Shaping a nanobody against proteasome subunit beta 1

How can one small protein cover exposed hydrophobic side chains while also satisfying the charges scattered among them? That is the problem posed by a patch of helices and loops on proteasome subunit beta 1 from Thermococcus onnurineus. All structures here are computed, and every verdict on binding is a prediction drawn from a modelled interface rather than a measurement.

The target sequence is: TTTVGIVCKDGVVLAADRRASLGNMVLSKEVTKVFQIDDHLALAGAGSVGDILSLVRLLRAEVKLYRAKVGREISVKALATLTSNILHGSRFMPYFGWFLIAGYDEKPALYSLDMAGGVTEDKFTAAGSGMELAFAVLEDGYKDDINVEEGVKLALKAIKIATRRDVFTGDGITLVTVTEEGYRELNREEIEALLK

The starting nanobody is: QVQLQESGGGLVQAGGSLRLSCAASGSDISVFAMGWYRQAPGKEREQVAGILLSGRTSYADSVKGRFTISRDNDTVYLQMNSLKPEDTAVYYCAALIVEVGDVLTARNYWGQGTQVTVSS

Numbering runs sequentially along each chain, without an antibody scheme. The binder uses all three binding loops: CDR1 reaches target Leu58, Glu62 and Lys69, CDR2 meets target Asp51 and Met93, and CDR3 lies across helices bearing target Tyr66, Leu82 and Ile86. Each variant is built on and compared with the baseline, the best design so far.

Problem: How does predicted affinity respond to p.Ser30Phe in CDR1?

Solution: It falls. Binder Ser30 hydrogen-bonds to target Glu62, whereas phenylalanine has no hydroxyl and rests against target Leu58 instead. Binder Val100 also loses its packing against target Lys69. The new hydrophobic contact apparently cannot repay these losses, and serine stays.

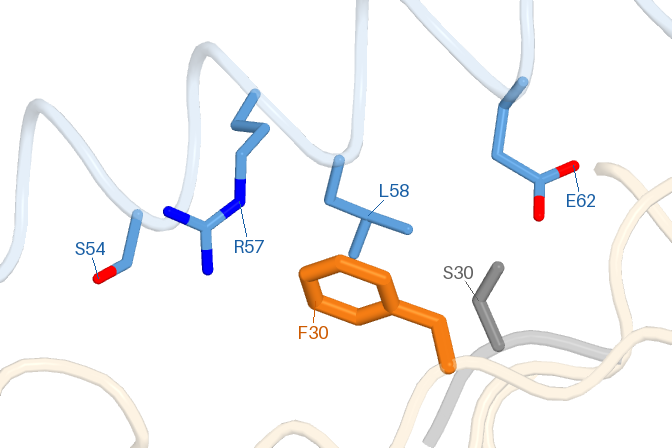
The p.Ser30Phe substitution near target Leu58 and Glu62, with the old side chain gray, the new one orange and target residues blue. These views use one predicted model apiece and draw its polar contacts as dashes; the description keeps to bonds found in a majority of the models.

Problem: Would p.Phe32Glu in CDR1, with p.Gly50Arg and p.Leu53Thr in CDR2, tighten or loosen the grip?

Solution: Loosen it greatly, by prediction, leaving no reliable binding arrangement. In the baseline, binder Phe32 covers target Leu55, Leu58 and Ile86, binder Leu53 also meets that Leu58, and binder Gly50 grazes target Phe92 and Met93. Charged or polar replacements plausibly suit these greasy neighbours poorly, though none is tested alone. All are discarded.

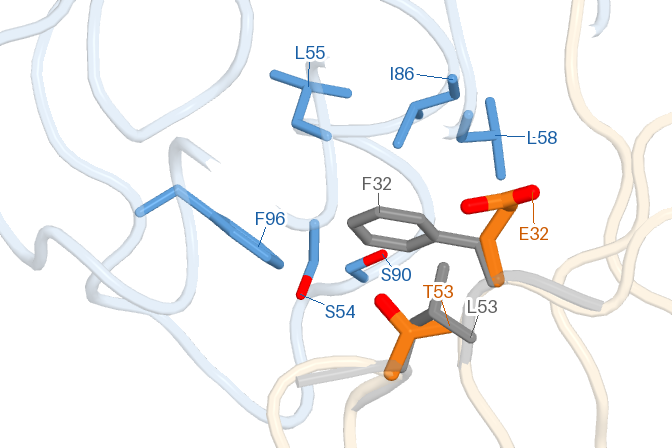
The p.Phe32Glu and p.Leu53Thr substitutions, overlaid on the baseline pose, near target Leu55, Leu58 and Ile86.

Problem: Could p.Phe32Ala in CDR1 and p.Asp102Asn in CDR3 weaken the interaction?

Solution: Unlikely; they are predicted to strengthen it. Binder residue 32 gives up its ring contacts and gains a backbone hydrogen bond with target Tyr95, while binder Ser54 settles against target Gly50. Binder residue 102 loses its charge and still only brushes target Tyr66 and Arg72. Less bulk may let the loops seat differently, but credit belongs to the pair, and both enter the baseline.

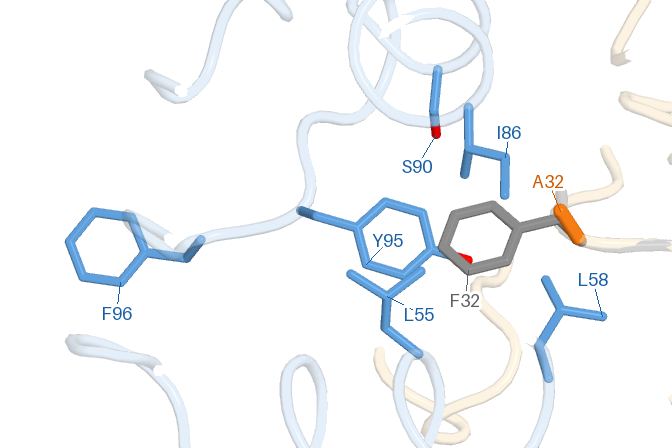
The p.Phe32Ala substitution among target Leu55, Leu58, Ile86 and Tyr95.

Problem: Weaker or stronger: the binder with p.Leu52Val in CDR2?

Solution: Weaker, in the model. Both side chains lie against target Met93 and Tyr95, and the variant even adds packing of binder Tyr37 against target Phe92 and binder Leu53 against target Ser54. The contacts do not explain the decline. Leucine stays.

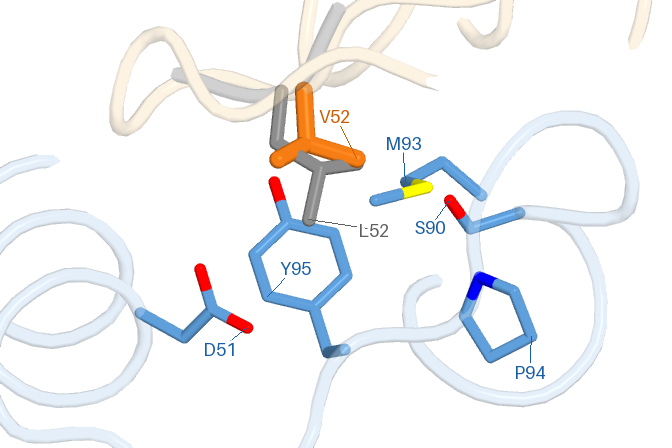
The p.Leu52Val substitution beside target Met93, Pro94 and Tyr95.

Problem: What happens to predicted affinity with p.Val98Asn in CDR3?

Solution: It falls sharply, and the binder cannot be placed with confidence. Binder Val98 nestles against target Glu62 and Ile86. Asparagine is similar in size, so the likely cost is burying a polar amide without adequate hydrogen-bond partners. Valine is retained.

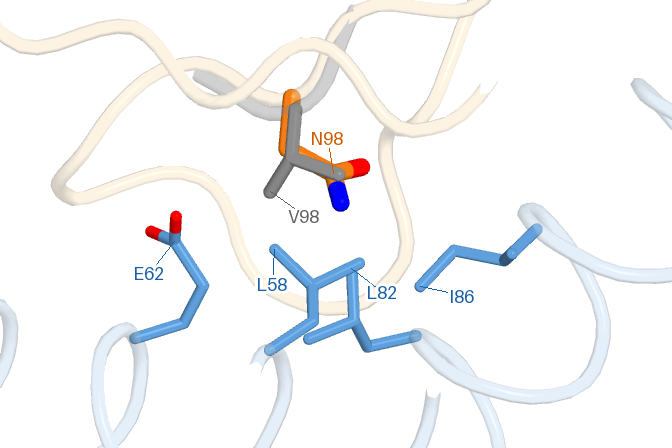
The p.Val98Asn substitution, overlaid on the baseline pose, near target Glu62, Leu82 and Ile86.

Problem: Would p.Ser30Pro in CDR1 tighten or loosen the grip?

Solution: Loosen it severely, the model suggests, with no dependable complex emerging. Like phenylalanine, proline lacks the hydroxyl that bonds to target Glu62. It also restricts the backbone, which may explain its larger penalty. Serine stays again.

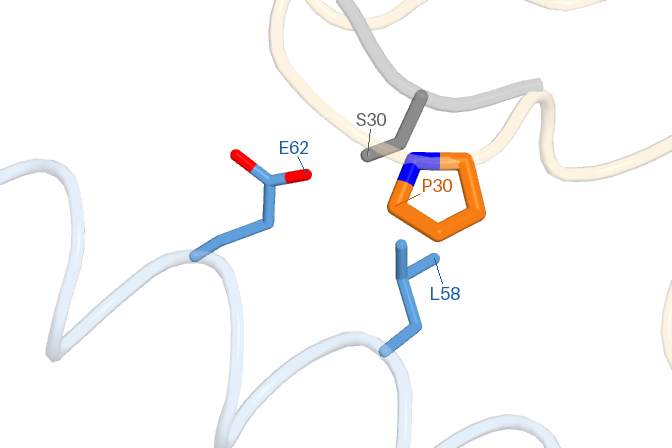
The p.Ser30Pro substitution, overlaid on the baseline pose, beside target Leu58 and Glu62.

Problem: Could p.Ala32Val, p.Gly50Phe and p.Leu104Ile, one in each loop, weaken the interaction?

Solution: Yes, predicted binding drops steeply, and the new contacts are uncertain. In the baseline, binder Ala32 has its backbone bond with target Tyr95, binder Gly50 skims target Met93, and binder Leu104 sits among target Glu62, Tyr66, Ile74 and Leu82. Added bulk or altered branching could disturb any of these sites. Nothing is kept.

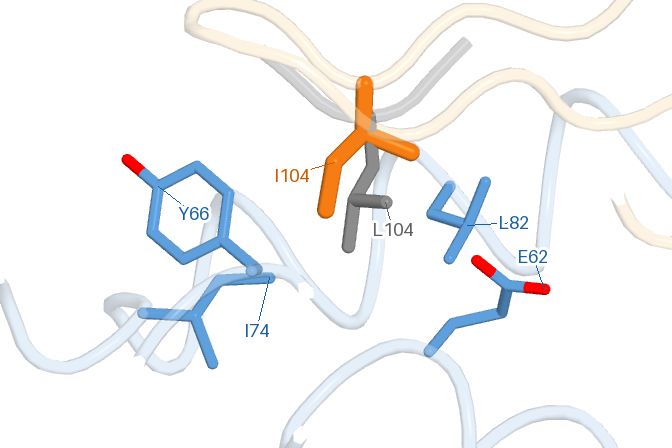
The p.Leu104Ile substitution, overlaid on the baseline pose, among target Glu62, Tyr66, Ile74 and Leu82.

Problem: Weaker or stronger: the binder with p.Gly50Phe and p.Leu52Lys in CDR2?

Solution: Much weaker, as computed, with no trustworthy placement. A ring replaces the binder's glycine beside target Met93, and a charged chain replaces the leucine covering target Met93 and Tyr95. Either crowding or charge burial could be responsible. The baseline stands.

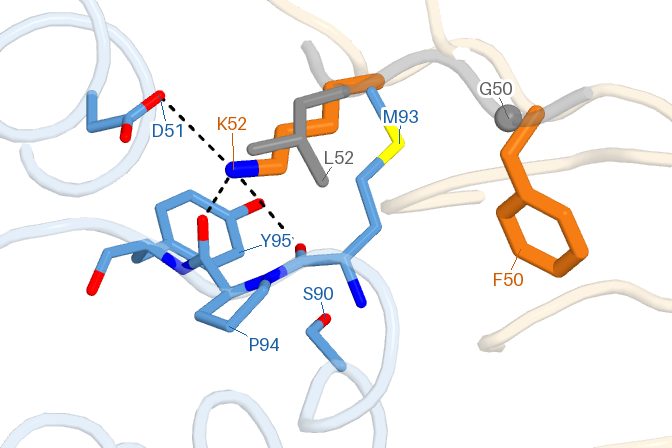
The p.Leu52Lys and p.Gly50Phe substitutions near target Asp51, Met93 and Tyr95.

Problem: How does predicted affinity change with p.Asp28Gly and p.Ala32Ile in CDR1, plus p.Thr105Ala in CDR3?

Solution: It plunges, leaving the binding geometry unresolved. Glycine removes the side chain through which binder Asp28 forms a salt bridge with target Lys69 while resting on target Leu65. Isoleucine adds bulk near target Tyr95, and binder Thr105 has only a glancing contact with target Leu82 to lose. The CDR1 substitutions seem likelier causes, but all three are dropped.

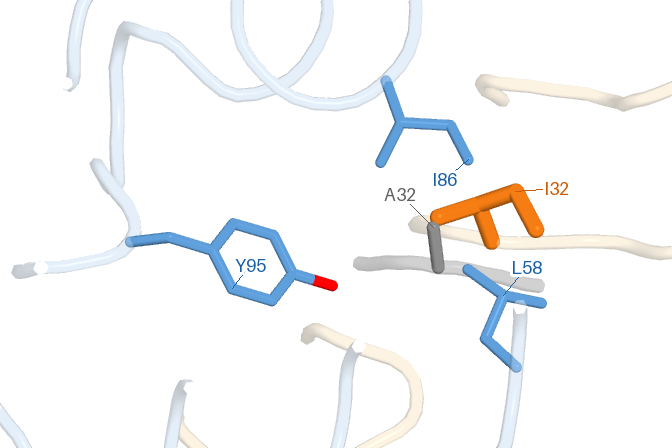
The p.Ala32Ile substitution near target Leu58, Ile86 and Tyr95.

Problem: Would p.Ala32Phe in CDR1, with p.Leu96Trp and p.Leu104Tyr in CDR3, tighten or loosen the grip?

Solution: Loosen it greatly, according to the model, which finds no convincing fit. Binder Leu96 normally lies against target Ile86, Gly89 and Ser90, and binder Leu104 fills the space by target Ile74 and Leu82. Aromatic rings may overfill both sites, while restoring binder Phe32 reverses part of an earlier favorable pair. None is adopted.

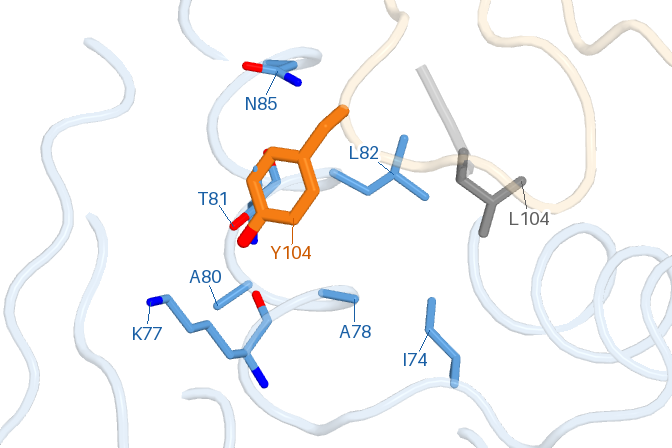
The p.Leu104Tyr substitution, overlaid on the baseline pose, near target Ile74, Ala78 and Leu82.

Problem: Could p.Gly50Phe and p.Leu104Ile by themselves weaken the interaction?

Solution: Yes, a large loss is predicted, again without a credible pose. Keeping binder Ala32 therefore does not rescue this pair. The cause could be the ring beside target Met93 or the shifted branch beside target Leu82, although binder Phe50 is becoming a recurring suspect. The baseline is unchanged.

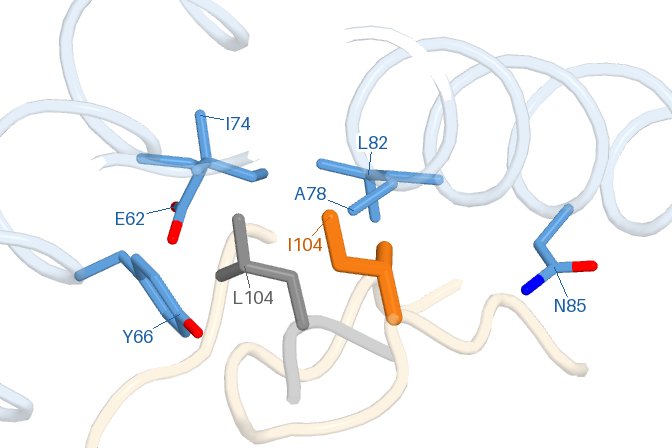
The p.Leu104Ile substitution, overlaid on the baseline pose, near target Tyr66, Ile74 and Leu82.

Problem: Weaker or stronger: the binder with p.Leu52Lys in CDR2, plus p.Val100Arg and p.Leu104Ile in CDR3?

Solution: Stronger, by prediction, and all three join the baseline. Binder Lys52 preserves the packing against target Met93 and Tyr95 and adds hydrogen bonds to the backbone of target Met93 and Pro94. Where binder Val100 contacts target Leu65, Tyr66 and Lys69, arginine keeps the Leu65 contact and forms a salt bridge with target Glu62. Both long side chains offer a hydrocarbon stem for packing and a charged tip for polar partners.

Binder Ile104 leaves target Glu62 but retains its other neighbours. Elsewhere, binder Asp28, Ala32 and Leu53 lose contacts with target Leu65, Tyr95 and Leu58, respectively. No single substitution earns the credit, but the acceptance of binder Lys52 and Ile104 here suggests that Phe50 drives the earlier losses involving them.

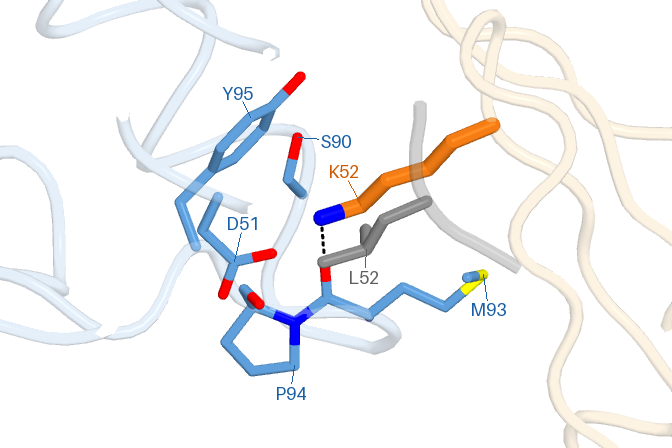
The p.Leu52Lys substitution beside target Met93, Pro94 and Tyr95.

Problem: What becomes of predicted affinity with p.Gly50Glu and p.Ser54Thr in CDR2, plus p.Asn108Tyr in CDR3?

Solution: It falls a long way, and no new contacts can be trusted. Binder Gly50 and Ser54 only graze target Met93 and Ser54, respectively, while binder Asn108 hydrogen-bonds to the backbone of target Gly89. Placing a charge at the glycine site or removing that amide could each be costly. All are set aside.

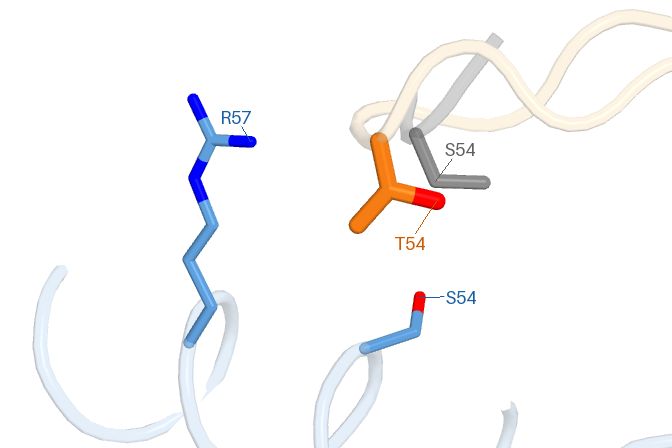
The binder's p.Ser54Thr substitution near target Ser54 and Arg57.

Problem: Would p.Arg100Lys and p.Gly101Ile in CDR3 tighten or loosen the grip?

Solution: Loosen it drastically, in a prediction that leaves the pose in doubt. Lysine keeps the charge but may not reproduce arginine's forked reach toward target Glu62. Binder Gly101 scarcely meets target Tyr66 and Val70, yet may allow a turn that isoleucine resists. These possibilities remain entangled, and neither substitution is kept.

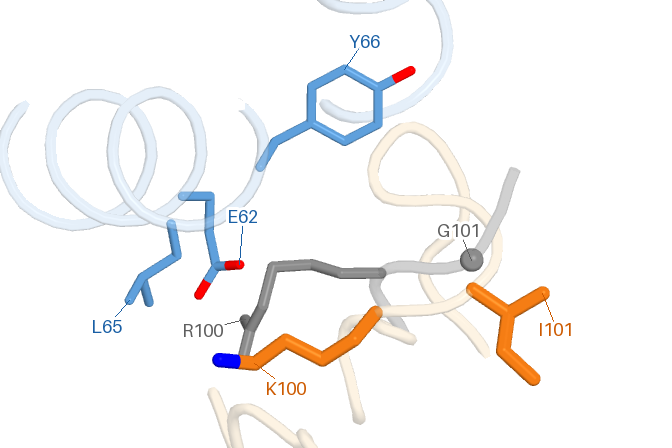
The p.Arg100Lys and p.Gly101Ile substitutions, overlaid on the baseline pose, near target Glu62, Leu65 and Tyr66.

Problem: Could p.Ala33Leu in CDR1 weaken the interaction?

Solution: Unlikely; it is expected to strengthen it. Binder Ala33 makes no consistent target contact, whereas leucine reaches target Ser90 and Met93. Binder Lys52 loses its hydrogen bond to target Pro94, but filling unused space apparently outweighs that. This substitution acts alone, so it earns the credit and is kept.

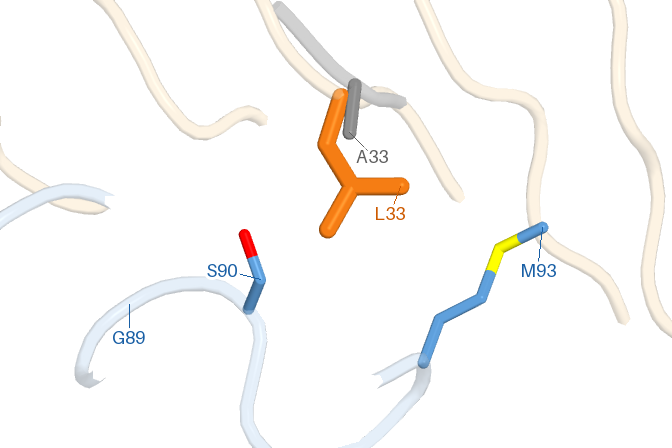
The p.Ala33Leu substitution beside target Gly89, Ser90 and Met93.

The best design carries p.Phe32Ala, p.Ala33Leu, p.Leu52Lys, p.Val100Arg, p.Asp102Asn and p.Leu104Ile. It is predicted to bind far better than the starting nanobody, with a confidently modelled interface.

Its sequence is: QVQLQESGGGLVQAGGSLRLSCAASGSDISVALMGWYRQAPGKEREQVAGIKLSGRTSYADSVKGRFTISRDNDTVYLQMNSLKPEDTAVYYCAALIVERGNVITARNYWGQGTQVTVSS

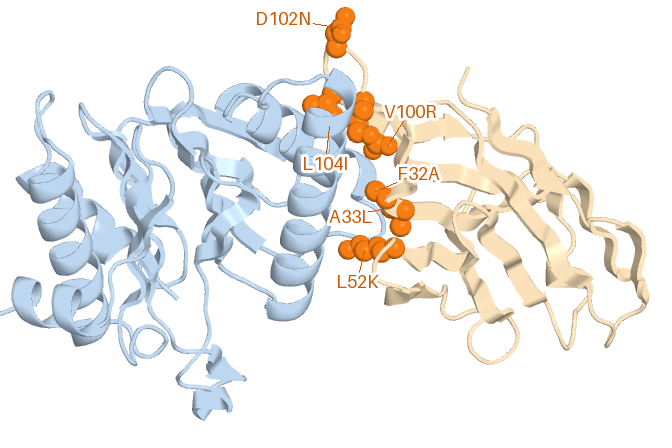
The whole final complex, with the target pale blue, the binder pale orange and side chains that differ from the start as orange spheres.

What, then, does this target want? The predictions favor moderately sized aliphatic side chains over its hydrophobic surface: binder Leu96 against target Ile86, binder Val98 and Ile104 around target Leu82, and binder Leu33 against target Met93. Beside that methionine, binder Lys52 combines packing with a hydrogen bond to the target backbone.

Around this core, they favor matched polar partners. Binder Ser30 and Arg100 engage target Glu62, binder Asp28 pairs with target Lys69, binder Arg56 pairs with target Asp51, and binder Asn108 bonds to the backbone of target Gly89.

Single substitutions argue against removing the binder's hydroxyl at position 30, putting an amide at 98, or shortening 52 to valine. Combined substitutions suggest, less firmly, keeping alanine at 32, the arginine and glycine at 100 and 101, and asparagine at 102, while avoiding aromatic rings at 96 and 104. Every variant that replaces binder Gly50 has far weaker predicted binding, so although that position is never tested alone, glycine remains the favored choice.